# Reading a binder interface on a CopG-family protein

The surface covered by this binder was largely helical, with aromatic and aliphatic side chains interspersed among polar and charged ones. It belonged to a bacterial ribbon-helix-helix protein of the CopG family, which the 65-residue minibinder met mainly through its second and third helices.

Target sequence: MKTGTSPKTLRIPKDTIADIERVAKEKKTTFSKEANRRLANKGGSDTNYPLFLAKTQTIINLCFEGVRTGSEEPIKKAQEEERKLWTKIMTSSK

Starting binder: SDELEIVLIKLLKKIEKKLSPRIARIIKRILTKNYIMIKGLPDDKVRREAERKFMKGLIKIRKAI

Backbone model:
Amino acid sequence: MKTGTSPKTLRIPKDTIADIERVAKEKKTTFSKEANRRLANKGGSDTNYPLFLAKTQTIINLCFEGVRTGSEEPIKKAQEEERKLWTKIMTSSK
Amino acid sequence: SDELEIVLIKLLKKIEKKLSPRIARIIKRILTKNYIMIKGLPDDKVRREAERKFMKGLIKIRKAI
């Protein structure tokens, strides 16, 4: 019946979030600031949350377009953009 | 209290039923990862805004299926 996923298959993100929290405490800053610095483009922007939200909306809209049109191309773009976003968050602490 | 999670789970089931296995797998992975990132946001106001926008996106996808 349920061939779908569960959030449990994504345990790796929780470890990364915990690492961001640890680093934020060591730097005497906040998780938001540390996550923002990891999400920031090369300029170190204070707009990290708006940019993050915009990118997630773009990714979701690409999924919508793929479903609407039956085309895999928007889905593949969404997958690549998701990978970039996720990697940016994770690699800031590695 | 997880209305977003309920909507997500129902959408994932619909995706499994309506879309090809390949497309379903990719979309489910994307939606699940976005959900986890959003739930991990520390600022309550930012997290709630992200949840609201994500919910709107889920509804759009659901209607397109």

All structures and binding outcomes here were computed predictions, not measurements. Each step made substitutions in the current lead, meaning the best binder so far, and was compared with it.

## Step 1. M37->Y and K60->V

Binder M37, in helix 2, lay against target F52, L85 and W86. K60, in helix 3, hydrogen-bonded to target N61 and touched F64. With both substitutions, predicted binding was far worse.

The pose shifted. Y37 kept target F52 and reached G43 and the S45 backbone, but left L85 and W86, while V60 made no lasting contact. Either loss could have been costly.

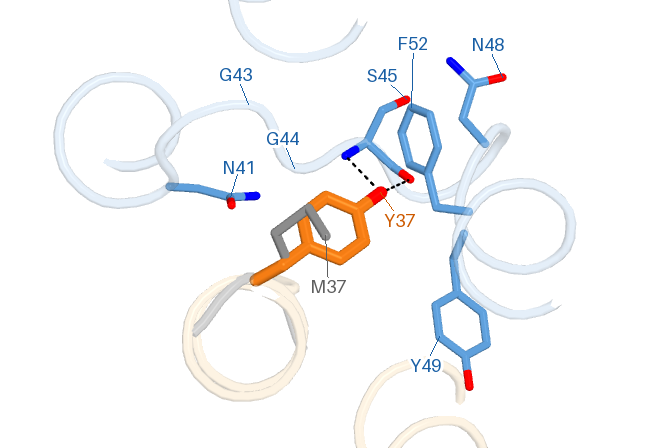
M37->Y near target G43, S45 and F52, with the old side chain gray, the new one orange and target residues blue. In every panel, a dashed line is a polar contact in that particular model; only those that persist from model to model count as bonds in the text.

## Step 2. K33->L and I61->V

Binder K33, in helix 2, touched target L10, and I61, in helix 3, touched target F64. The predicted effect on engagement was negligible, so the current lead stayed.

In a different pose, L33 lay among target L39, F52, W86 and I89, and V61 retained F64. The new hydrophobic contacts brought no net advantage.

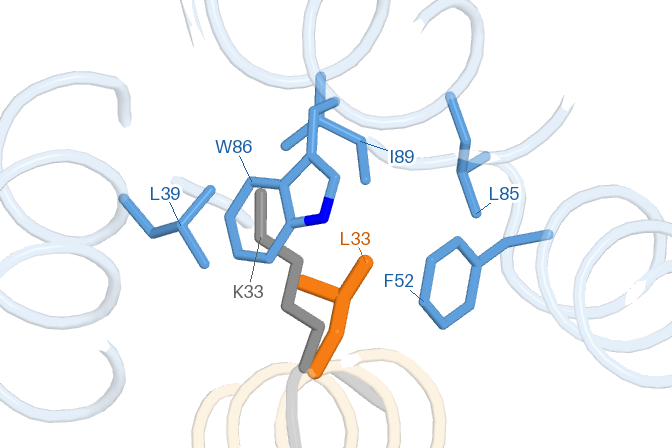
K33->L among target L39, F52, W86 and I89.

## Step 3. R62->G

Binder R62, in helix 3, had no steady partner on the target. Its substitution seemed to favor complex formation in the model, and the variant became the current lead.

G62 made no contact either. Elsewhere, binder K33 gained target E82 and I36 gained W86, while I23 lost I75. The benefit was presumably indirect, and the contacts did not reveal its cause.

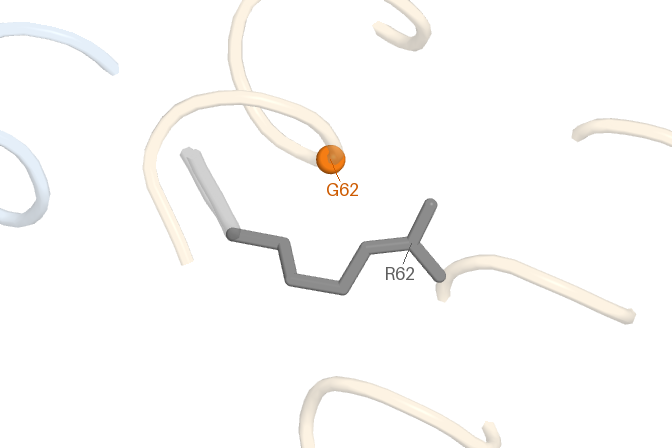
R62->G, with no target residue close enough to draw.

## Step 4. L19->W and I26->P

Binder L19, in a loop, grazed target V67, and I26, in helix 2, rested against target I75 and Q79. According to the prediction, the variant bound far worse than the current lead.

W19 reached target G70 and P26 kept the old partners, but binder P42 lost target Y49 and I65 lost V67. Proline lacks the backbone NH that a helix needs, making it a plausible culprit, though the bulky tryptophan may have contributed.

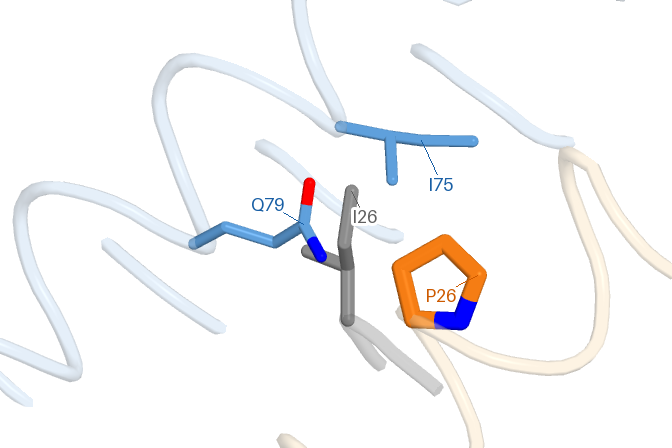
I26->P beside target I75 and Q79.

## Step 5. R25->W and N34->T

In binder helix 2, R25 had no steady contact, and N34 now lay against target T56. With these substitutions, the binder was expected to bind about equally well, and neither was kept.

W25 only brushed target Q79, and T34 retained T56. Binder K33 gained a salt bridge to target E82, without a net benefit.

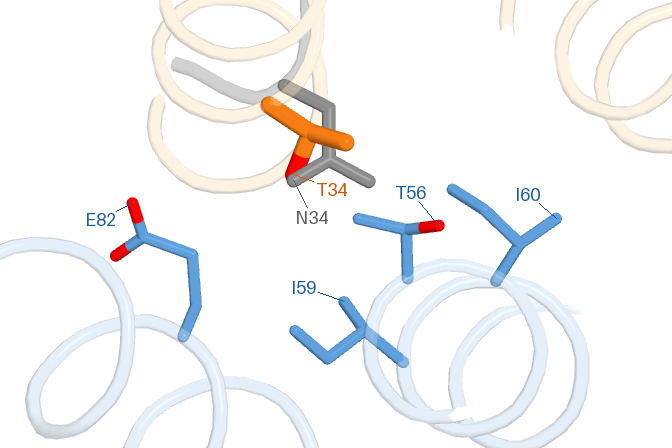
N34->T near target T56, I59, I60 and E82.

## Step 6. E5->Y and R25->T

Neither binder E5, in helix 1, nor R25 had a regular target partner. Computed engagement fell far below that of the current lead.

The new residues also made no steady contact, yet the binder adopted a different pose. Direct contacts did not explain the loss, though the substitutions may have disturbed the binder's own structure.

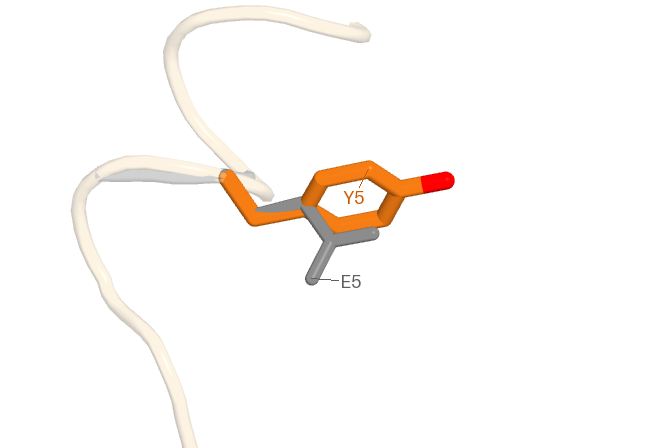
E5->Y, with no target residue within drawing range.

## Step 7. R22->L and K60->L

Binder R22, in helix 2, formed a salt bridge with target E72, and K60 touched target F64. Relative to the current lead, the pair strongly disfavored the modelled complex.

The pose was different, with L22 against target Q79 and L60 lacking a stable contact. Two positive charges and their contacts had gone together, so neither could be blamed alone.

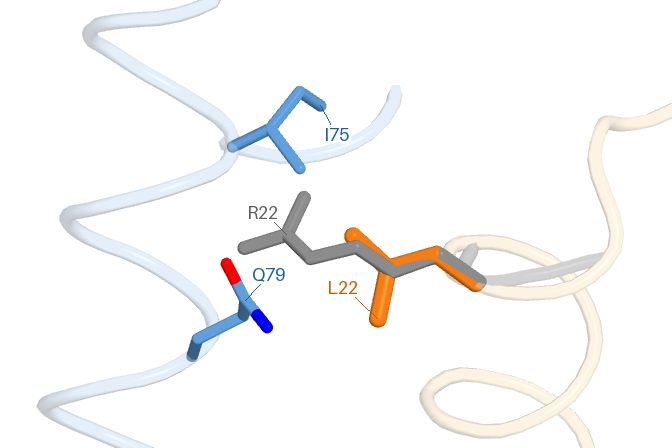
R22->L near target I75 and Q79.

## Step 8. I26->M

Binder I26 sat against target I75 and Q79. According to the prediction, the methionine variant bound worse than the current lead.

M26 kept both partners and added target K76, so touching more of the target was not enough. A long, flexible chain probably fitted here less well than compact, branched isoleucine.

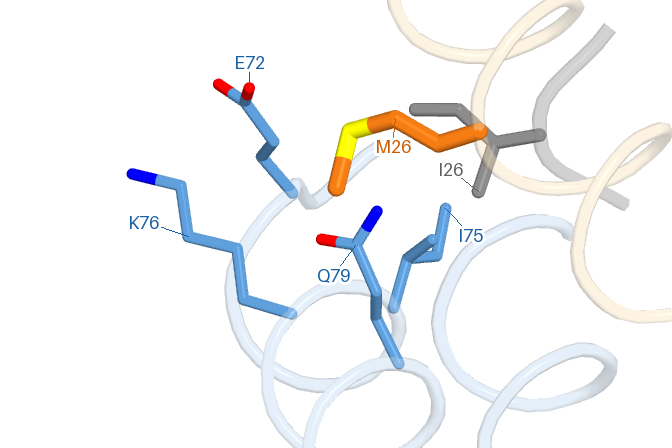
I26->M beside target I75, K76 and Q79.

## Step 9. K60->R

Binder K60 leaned on target F64. With arginine there, the binder was predicted to bind equally well, and lysine stayed.

R60 kept target F64 and hydrogen-bonded to N61. Both side chains offer a long aliphatic stem and a positive tip, which may explain their interchangeability.

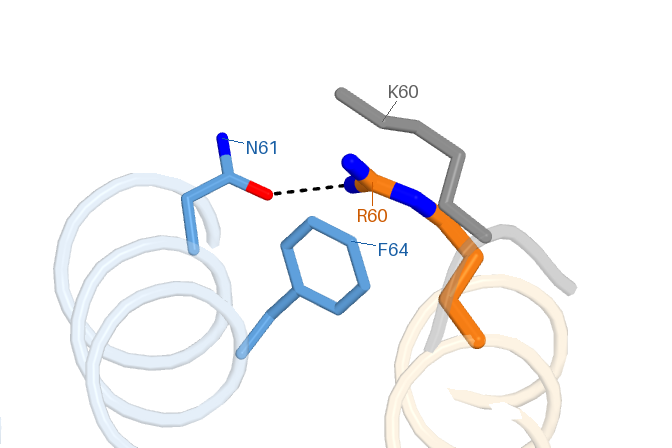
K60->R beside target N61 and F64.

## Step 10. I26->V

This substitution shortened binder I26, the neighbor of target I75 and Q79, by one carbon. Predicted engagement was reduced relative to the current lead.

V26 kept both partners, but the pose shifted and binder I36 lost target W86. Since methionine had also fared worse, the site appeared to select for size and shape as well as hydrophobicity.

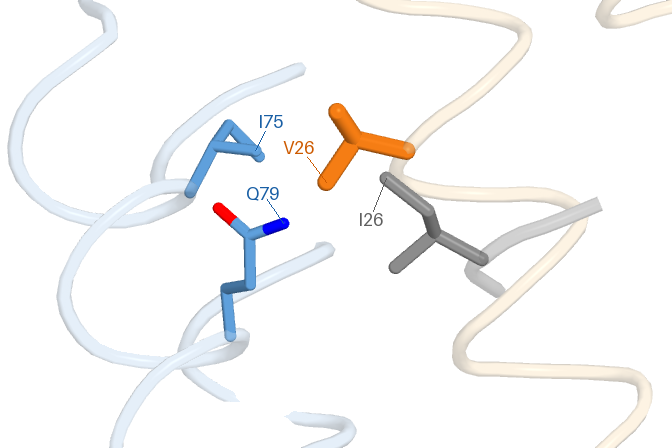
I26->V beside target I75 and Q79.

## Step 11. R22->Y and K60->F

Binder R22 paired with target E72, and K60 contacted target F64. In the model, the two aromatic substitutions strongly disfavored complex formation.

Y22 only skimmed target E72 and K76, and binder I36 lost W86. F60 still met target F64, so preserving that contact did not protect this variant. Again, the loss of two charges could not be separated into individual effects.

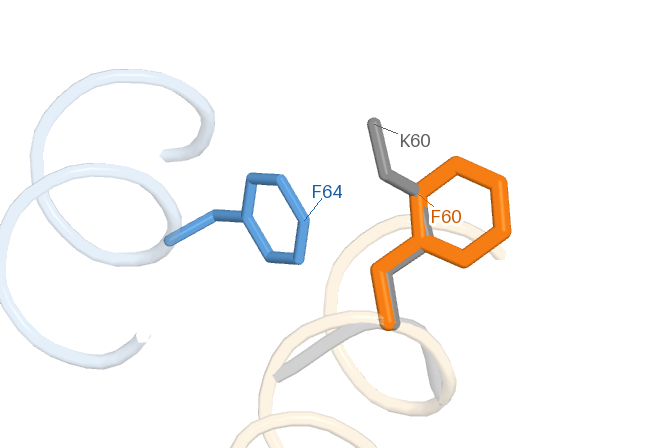
K60->F beside target F64.

## Step 12. I27->L and K33->R

In binder helix 2, I27 touched target I75, while K33 lay against target E82 and W86. According to the prediction, this variant bound better, and it became the current lead.

With a shift in pose, L27 added target C63, R33 added a salt bridge to E82, and binder I23 regained I75. Leucine may have filled its site better, and arginine suited an acid beside an aromatic ring, but neither was tested alone.

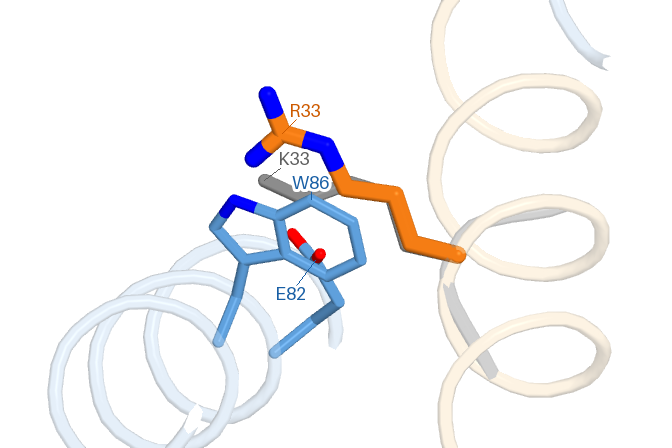
K33->R beside target E82 and W86.

## Step 13. I65->A

I65, the binder's last residue, rested on target V67. With alanine there, binding was expected to be about the same, and the current lead stood.

A65 hardly reached target V67, the pose shifted, and binder P42 lost target N36. The terminal contact apparently contributed little.

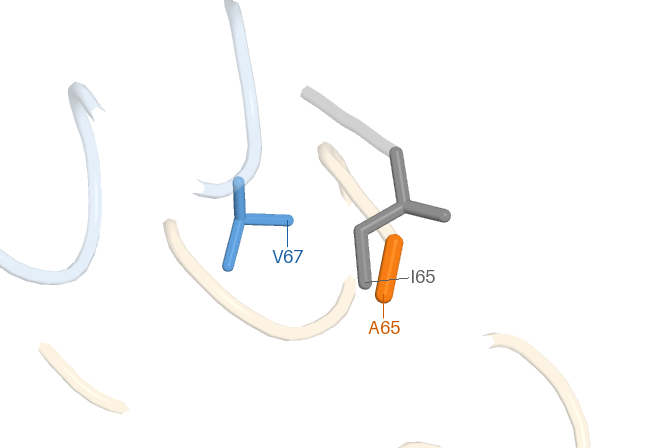
I65->A near target V67.

## Step 14. N34->I and V46->H

Binder N34 touched target T56, and V46, in helix 3, touched target Y49. Computed engagement improved, and both substitutions were carried forward.

I34 kept target T56 and added I59, while H46 lay against Y49 and made a backbone hydrogen bond with it. The pose shifted, bringing binder E49 into a hydrogen bond with target Y49 and binder K53 against target L53. Added hydrophobic burial and a better-held tyrosine were both plausible causes.

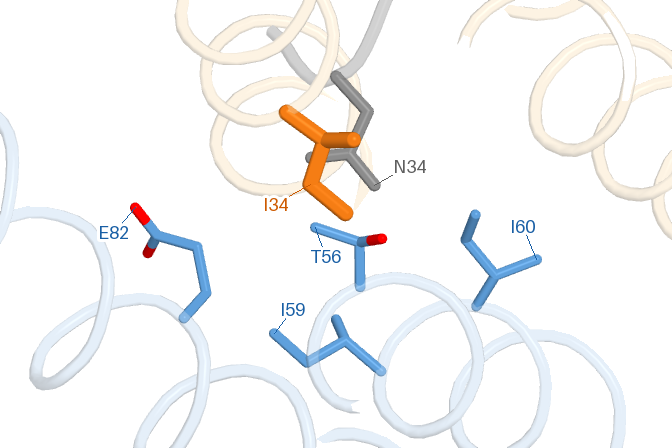
N34->I near target T56, I59, I60 and E82.

## Step 15. K53->R and I65->A

Binder K53, in helix 3, touched target L53, and I65 touched target V67. The pair seemed to leave modelled complex formation unaffected and was not adopted.

R53 kept target L53 and added Q57, while A65 again only grazed V67. Alanine alone had been neutral earlier, so arginine probably made little difference too.

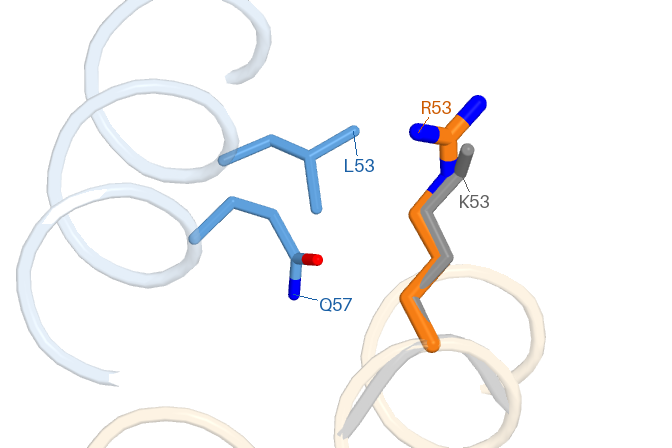
K53->R beside target L53 and Q57.

## Step 16. R22->F and I65->V

Binder R22 bridged to target E72 but also lay near the like-charged K76, while I65 touched target V67. According to the prediction, the variant bound about as well as the current lead, which was retained.

F22 scarcely touched target E72, V65 kept V67, and binder A64 lost R68. The salt bridge appeared dispensable here, perhaps because repulsion from K76 had offset it. This cast more suspicion on position 60 in steps 7 and 11, although the lead and the substitutions differed.

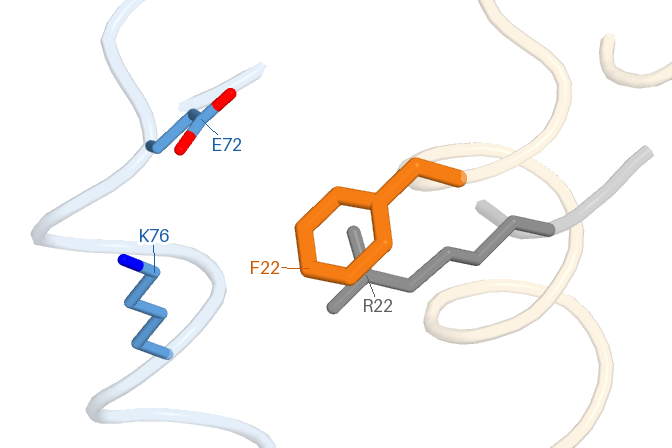
R22->F near target E72 and K76.

## What this target wants from a binder

The best design came from step 14. It carried R62->G, I27->L, K33->R, N34->I and V46->H, and was predicted with a confident interface and far better binding than the start.

Final binder: SDELEIVLIKLLKKIEKKLSPRIARILKRILTRIYIMIKGLPDDKHRREAERKFMKGLIKIGKAI

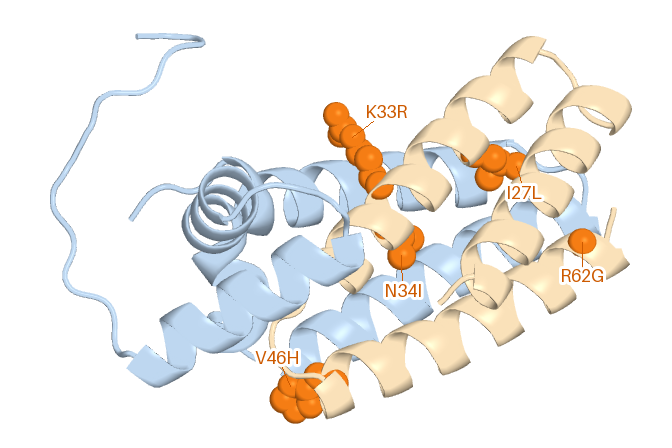
The final complex, with the target pale blue, the binder pale orange and side chains differing from the start as orange spheres.

The predictions favored a hydrophobic face on binder helix 2. I23, I26 and L27 gathered around target I75, I30 met C63 and A78, I34 covered T56 and I59, and M37 lay among F52, L85, W86 and I89. Beside this face, binder R33 paired with target E82. In helix 3, binder H46 and E49 held target Y49, while K60, I61 and A64 met F64. Long, positive side chains suited position 60, and glycine was preferred to arginine at 62. Position 65 tolerated smaller residues.

The predictions argued against methionine or valine at binder position 26. Proline there, tyrosine at 37 and hydrophobic residues at 60 also warranted caution, though each appeared only in paired substitutions. Even positions away from the interface could change the outcome, and extra contacts alone did not ensure better predicted binding.